# Nanobody recognition of a NIPSNAP domain-containing protein

The target is a NIPSNAP domain-containing protein from Actinomycetota.

Target sequence: MAIVQLRRYELVPGTMDDFVAWFPRIVPVRAQYGFEVLFAYADRERNEFTWAVRYDGDLAAYEAQLEVYNASPERAAVFEGQPQRVATMHLALVDPVA

Starting nanobody, numbered sequentially along the chain: QVQLAESGGGLVQPGGSLRLSCSASGGNSIIYEMGWYRQAPGKQRELVASIIDDEFPVTNYADSVKGRFTISRDNVEKRVYLEMNNLKPEDTAVYYCNAESFSASYWGQGTQVTVSS

Folding the sequences together gives this model.
Amino acid sequence: MAIVQLRRYELVPGTMDDFVAWFPRIVPVRAQYGFEVLFAYADRERNEFTWAVRYDGDLAAYEAQLEVYNASPERAAVFEGQPQRVATMHLALVDPVA
Amino acid sequence: QVQLAESGGGLVQPGGSLRLSCSASGGNSIIYEMGWYRQAPGKQRELVASIIDDEFPVTNYADSVKGRFTISRDNVEKRVYLEMNNLKPEDTAVYYCNAESFSASYWGQGTQVTVSS
Repeated sequence: MAIVQLRRYELVPGTMDDFVAWFPRIVPVRAQYGFEVLFAYADRERNEFTWAVRYDGDLAAYEAQLEVYNASPERAAVFEGQPQRVATMHLALVDPVA
Repeated sequence: QVQLAESGGGLVQPGGSLRLSCSASGGNSIIYEMGWYRQAPGKQRELVASIIDDEFPVTNYADSVKGRFTISRDNVEKRVYLEMNNLKPEDTAVYYCNAESFSASYWGQGTQVTVSS
């Protein structure tokens, strides 16, 4: 059983290059806590960034581990000193089709 | 179950300020979004402000409150605040705290805000 969360961002204008340069630092921390980043794509024409994470477990396990990750010092270190680059955010739990 | 506790409502003169507070407690559900809705007599409940507590804090505001209201969140203590400045009679409503998990929506009991001279 796996949980997949889709994450869709509209970025603050002019911040895509810095966001893309910074974003890969999240990936190993997510992995450390059991969250596999499935893909991460920059749509530069629309200034949008879309990515997804997978967690092997049910919803209760996912939520418990997300709380641990959100409170982690490794996550805090990745975000230290980073400006706000996300203007709009849409989050969803999704079912894989392919 | 997540339980929401609101405070900070009351009576204030036009141009005044209030600070609403809401805390979430109980339950094992992660809360990914918190916010404030309001409902005036005879009107539908409407979004006032919300904040997604995630990799980046993202805020949304109703057009009618932009520049006057500020939502913020205490990252340590599942708590959200609404600073309301330059209050107007049309801001009079019951204000409800809202919290969203992936499995459910949670609502407070509401706190009355009345803007009148």

All structures and binding effects here are computed, not measured, and may be mistaken.

## I52L + V58R + F102V

In the starting nanobody, the first reference, I52 and V58 of CDR2 meet target M89, with V58 also touching V86 and T88. CDR3's F102 rests on target Q5, Y62 and L93. The sequence containing these mutations is predicted to bind more loosely. No reliable pose emerges; a charge on the largely nonpolar patch or the smaller residue at 102 could be responsible.

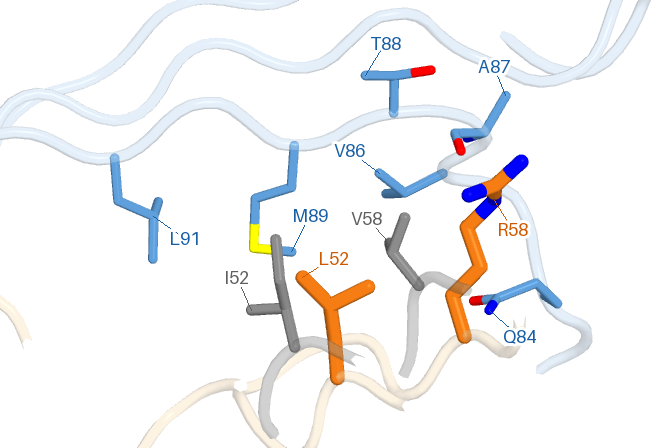
V58R and I52L beside target V86, T88 and M89, with old side chains gray, new ones orange and target residues blue. Only one of the repeated predictions is pictured each time, with dashes for its possible hydrogen bonds; the description keeps to bonds found in a majority of the models.

## Y32F

Y32, in CDR1, grazes target L91. Under Y32F, predicted affinity hardly moves. Phenylalanine sits against the leucine, suggesting that the hydroxyl is dispensable, but the mutation is not kept.

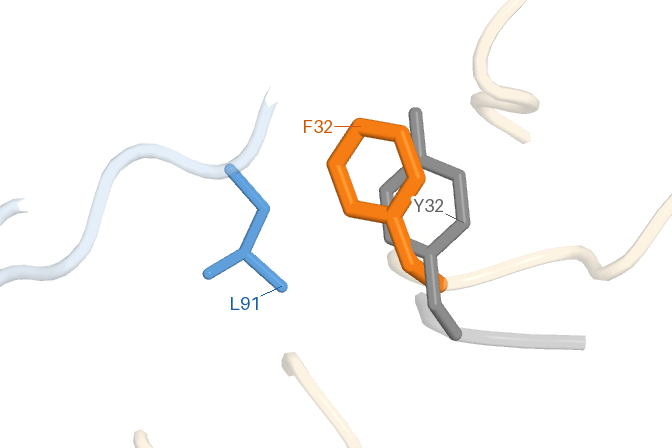
Y32F beside target L91.

## E55A + F56E + F102L

In CDR2, E55 forms salt bridges with target R30 and R75, while F56 nestles among target F19, W22, F79 and V86. F102 lies on target Y62. This mutant is predicted to associate less readily than the reference, and its placement is uncertain. Removing an acid from the arginines and adding one among aromatic rings both look costly.

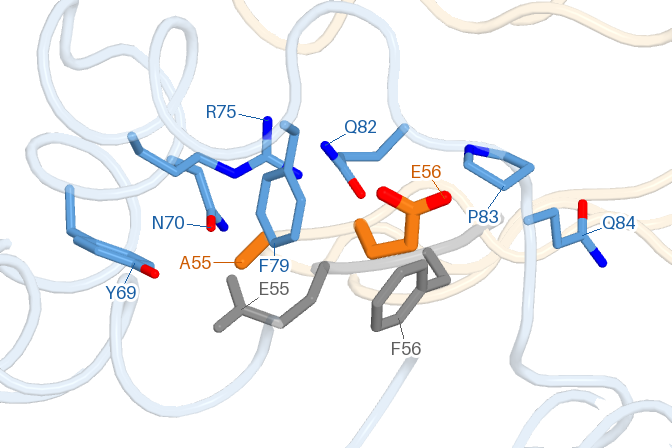
F56E and E55A near target Y69, R75 and F79.

## E55V

Besides its salt bridges, E55 hydrogen-bonds to target Y69 and touches W51 and F79. The valine mutant underperforms the reference in predicted binding, with no dependable pose. A short, branched hydrocarbon probably leaves these polar groups without a partner.

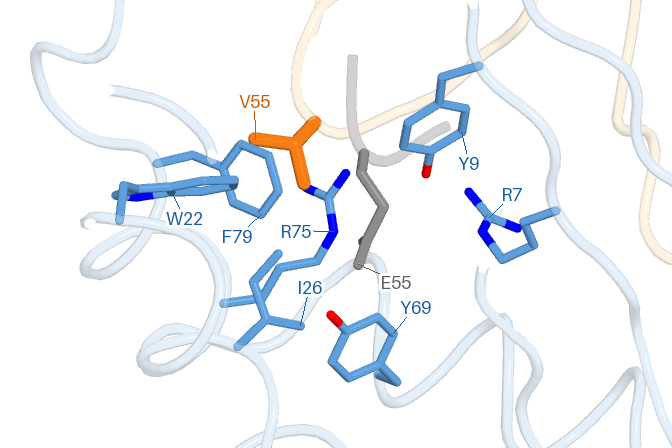
E55V, overlaid on the reference pose, near target Y69, R75 and F79.

## D54P + P57I + F102I

CDR2's D54 pairs with target R7, P57 makes a backbone hydrogen bond to target Q84, and F102 covers target Y62 and L93. The sequence with all three mutations is expected to bind more loosely. Its pose is unresolved. Moving a proline may distort the loop, although the lost acid or ring could matter as much.

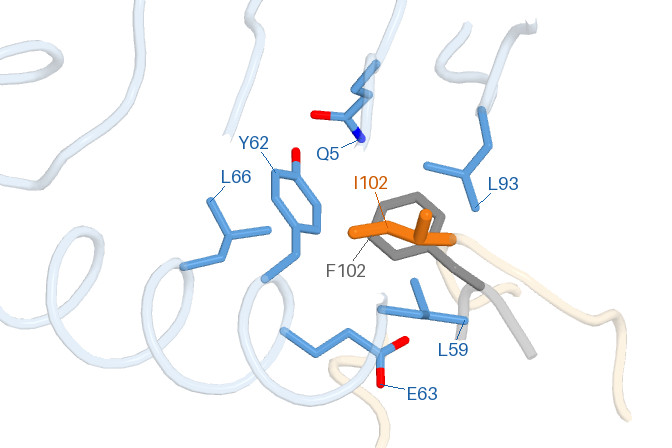
F102I near target Q5, Y62 and L93.

## V58I

V58 lies across target V86, T88 and M89. Under V58I, computed affinity moves downward, and no convincing complex forms. Since isoleucine adds just one carbon, the fit here may be snug.

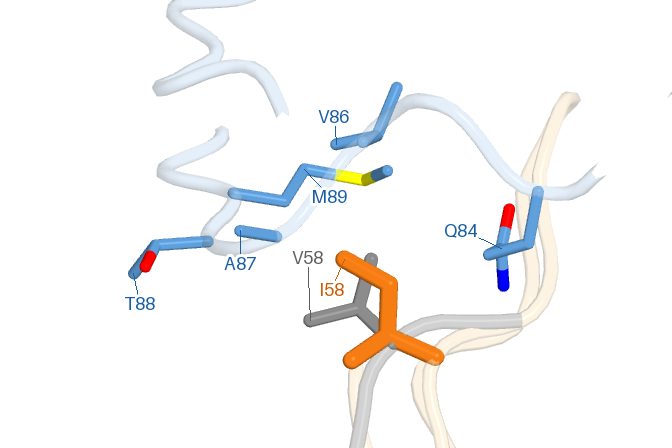
V58I beside target V86, T88 and M89.

## S29N + E55Q + P57L

CDR1's S29 brushes target E63, E55 bridges target R30 and R75, and P57 bonds to target Q84. This mutant is predicted to associate about as readily as the reference, which stays.

N29 and L57 preserve the old contacts. Q55 loses the salt bridges but touches target F79 and makes a backbone hydrogen bond to R75, while binder I30 leaves target L66. A neutral polar residue thus seems tolerable at 55, at least in this combination.

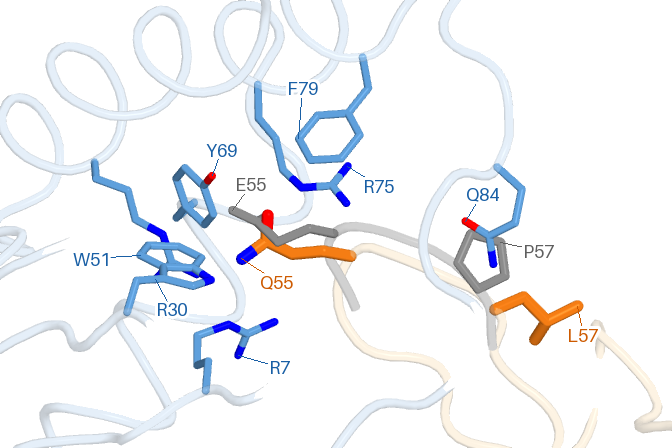
E55Q and P57L near target R30, R75, F79 and Q84.

## I30D + I52L + F56G

CDR1's I30 leans on target helix residues E63, L66 and E67. I52 touches target M89, and F56 occupies the aromatic pocket. The set falls behind the reference in predicted binding and lacks a trustworthy pose. Glycine would empty the pocket, and aspartate would face two glutamates; either could explain the loss.

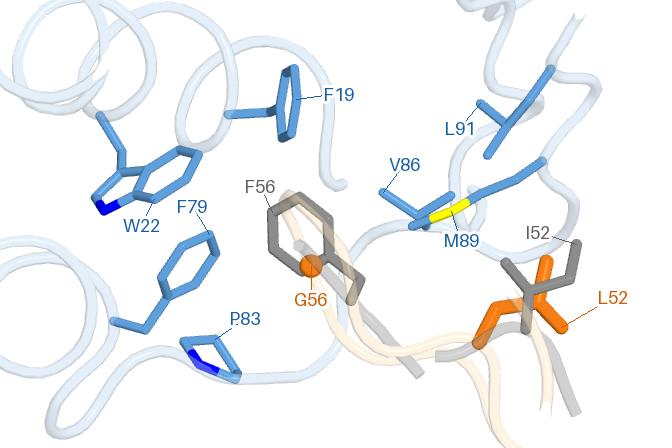
F56G and I52L near target F19, W22, F79 and M89.

## I30P + V58A + S103N

I30 meets the target helix, V58 covers target V86 and M89, and CDR3's S103 skims target L59. The sequence carrying these mutations is predicted to bind more loosely. With no firm pose, reduced nonpolar contact at 30 and 58 is only a plausible cause.

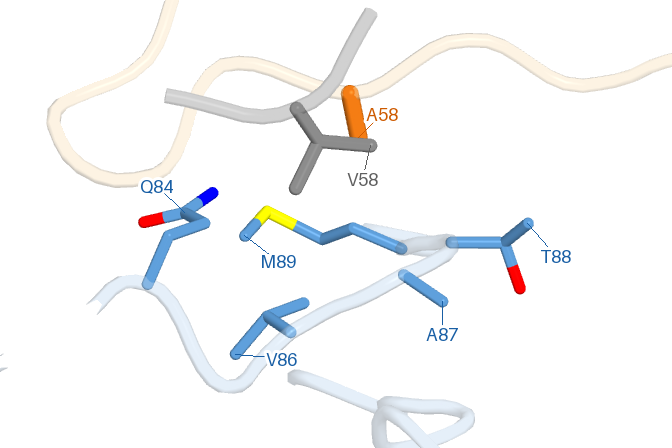
V58A beside target V86, T88 and M89.

## P57Y

P57 engages target Q84 through a backbone hydrogen bond. Under P57Y, predicted affinity moves upward, and the mutant becomes the reference.

That bond persists, and new backbone hydrogen bonds join binder I30 to target E63 and binder D54 to target R7. The ring gains no contact itself, so replacing proline may simply let the loops settle better.

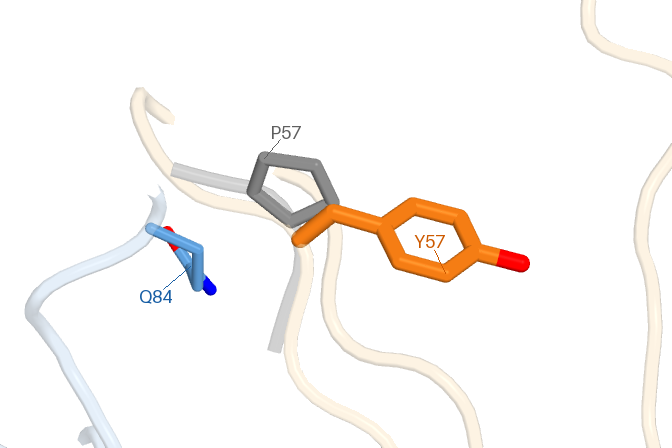
P57Y beside target Q84.

## Y57G

Y57 likewise meets target Q84 through the backbone. The glycine mutant is predicted to associate far less readily than the reference and has no settled pose. Glycine's flexibility may disorder the segment that presents binder F56 and V58.

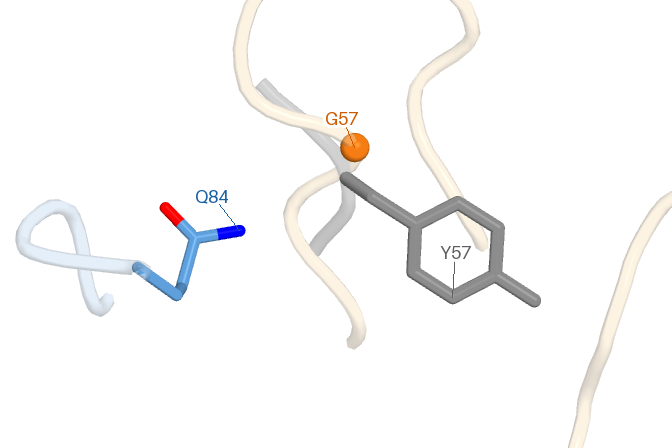
Y57G beside target Q84.

## S29Y + I52V + F102P

S29 lies at the edge of target E63, I52 touches target M89, and F102 now contacts target Y62, L66 and L93. The set greatly underperforms the reference in computed binding. No credible pose is found. Proline removes a broad ring and constrains CDR3, but the other mutations may contribute.

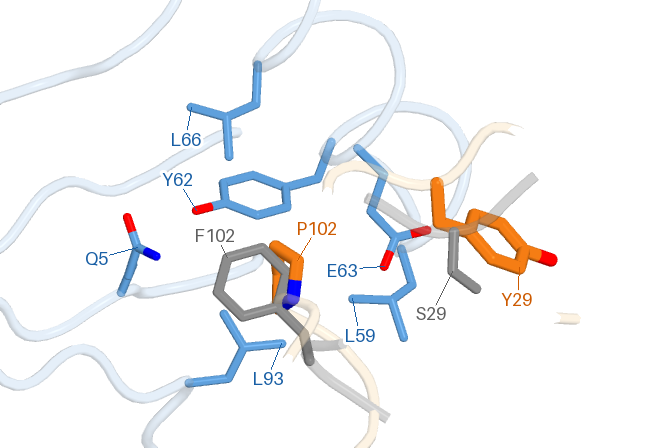
F102P and S29Y near target Y62, E63, L66 and L93.

## N28D + D54M + E55D

CDR1's N28 grazes target E63. D54 pairs with target R7 and touches L91, while E55 bridges target R30 and R75. The sequence containing these mutations is predicted to bind more tightly and becomes the reference.

D55 gives up the hydrogen bond to target Y69 but engages all three arginines. M54 contacts target L66 and L91, D28 makes no lasting contact, and binder F102 regains target Q5. One acid apparently does the work of two, freeing 54 for nonpolar packing, though no mutation is tested alone.

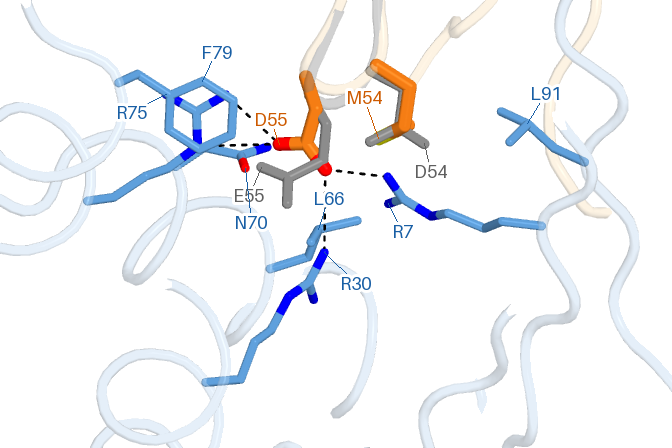
E55D and D54M among target R7, R30, R75, L66 and L91.

## Y32M + V58A + F102G

Y32 now rests on target L91, V58 on V86 and M89, and F102 on Q5, Y62, E63 and L93. Under these mutations, predicted affinity moves sharply downward, leaving no reliable pose. Shrinking three side chains probably strips away too much packing surface.

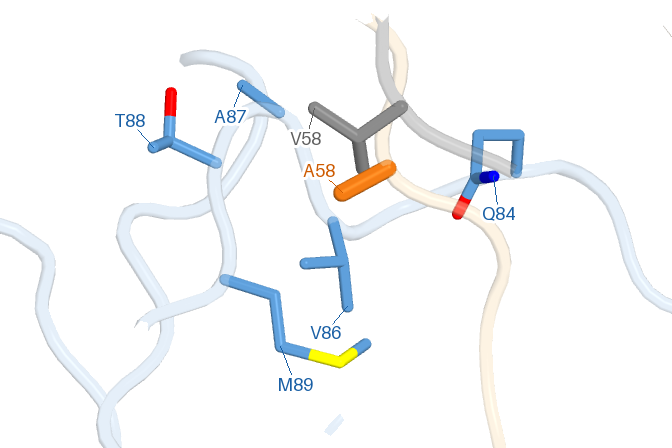
V58A near target V86 and M89.

## Y57H

Y57 holds its backbone hydrogen bond to target Q84. The histidine mutant is expected to associate about as readily as the reference and is not retained. The bond survives, suggesting that tyrosine's particular ring is unnecessary.

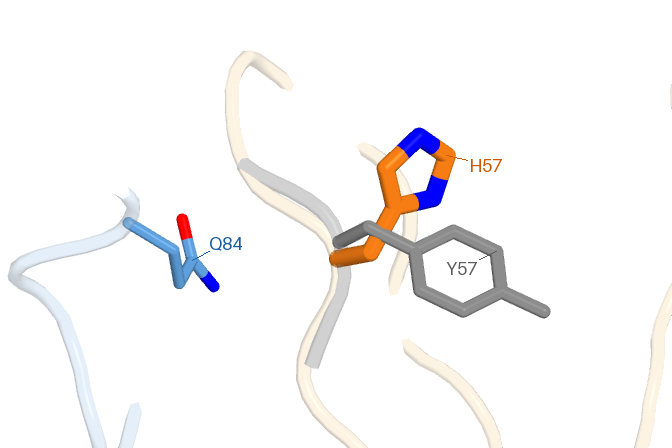
Y57H beside target Q84.

## D28E + I30T + F56Y

D28 has no persistent partner, I30 lies along target E63, L66 and E67, and F56 contacts target Y9, F19, W22, F79, V86 and M89. The set trails the reference in predicted binding.

E28 remains unengaged, T30 merely brushes target E63, and binder M54 loses target L66. Y56 touches target Q84 but loses F19 and W22. Added polarity seems to weaken both nonpolar contact sites, in unknown proportion.

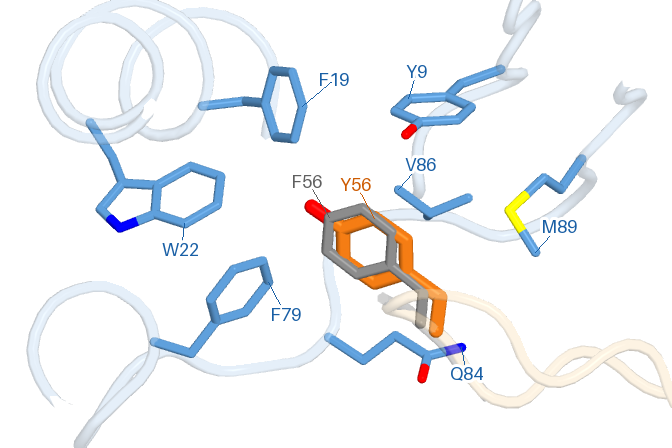
F56Y among target Y9, F19, W22 and F79.

## I52L + D53E + Y57I

I52 touches target M89, its neighbor D53 has no stable target contact, and Y57 bonds to target Q84. The sequence containing these mutations is predicted to bind more tightly and becomes the reference.

The mutated positions keep their contact patterns, while binder V58 gains target A87 and binder F102 gains target L59. A subtle reseating is possible, but the contacts do not reveal which mutation helps. Both L52 and I57 appeared in earlier weaker mutants, showing how combinations can obscure individual effects.

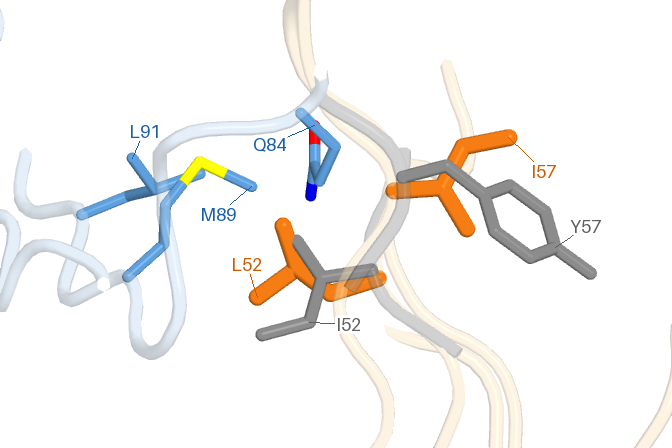
I52L and Y57I near target Q84, M89 and L91.

## S29K + D55A + S103Y

S29 and S103 lightly touch target E63 and L59, respectively, while D55 bridges target R7, R30 and R75. Under these mutations, computed affinity drops steeply, and the pose is indeterminate. Depriving three arginines of their shared partner is the likeliest cause, though it is not isolated. The reference stays.

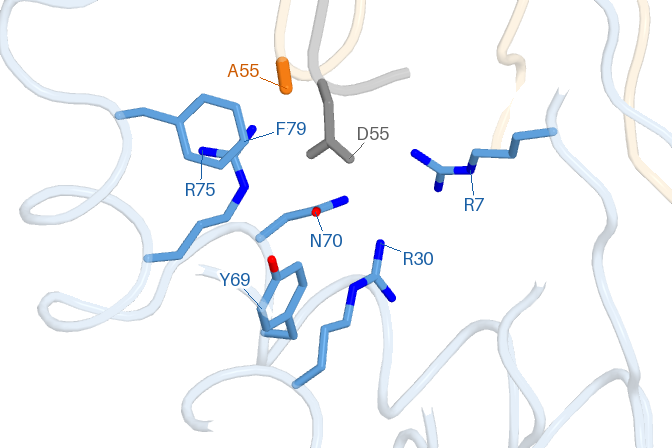
D55A, overlaid on the reference pose, near target R7, R30 and R75.

## What the target asks of a binder

The best design carries N28D + I52L + D53E + D54M + E55D + P57I. It has a confidently modelled interface and is predicted to bind far better than the start.

Final sequence: QVQLAESGGGLVQPGGSLRLSCSASGGDSIIYEMGWYRQAPGKQRELVASILEMDFIVTNYADSVKGRFTISRDNVEKRVYLEMNNLKPEDTAVYYCNAESFSASYWGQGTQVTVSS

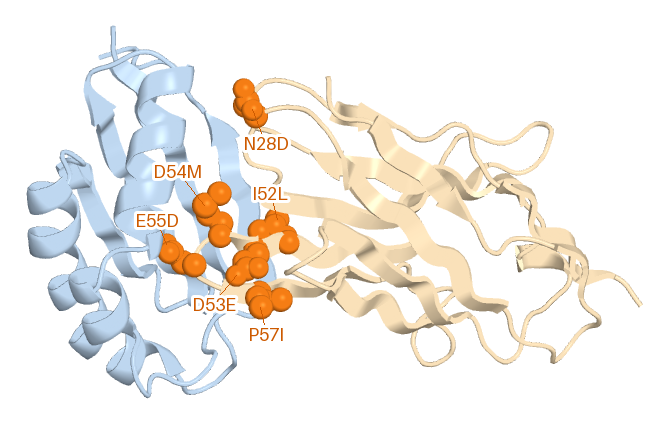
The final complex, with target pale blue, binder pale orange and mutated side chains as orange spheres.

The predictions favor an interface centered on CDR2, with aspartate at 55 facing target R7, R30 and R75, and phenylalanine at 56 filling the pocket of target F19, W22 and F79. Nonpolar binder residues flank this pair: L52 on target M89, M54 on target L66 and L91, and a compact V58 along target V86 to M89. Position 57 bonds through its backbone and accepts tyrosine, histidine or isoleucine.

Outside CDR2, the models favor isoleucine at 30 against the target helix, an aromatic ring at 32 beside target L91, and phenylalanine at 102 over target Y62 and L93.

Single mutations argue against valine at 55, glycine at 57 and isoleucine at 58. Evidence from combinations, which is less certain, also discourages alanine at 55, polar or smaller residues at 30 and 56, arginine or alanine at 58, and loss of the ring at 102.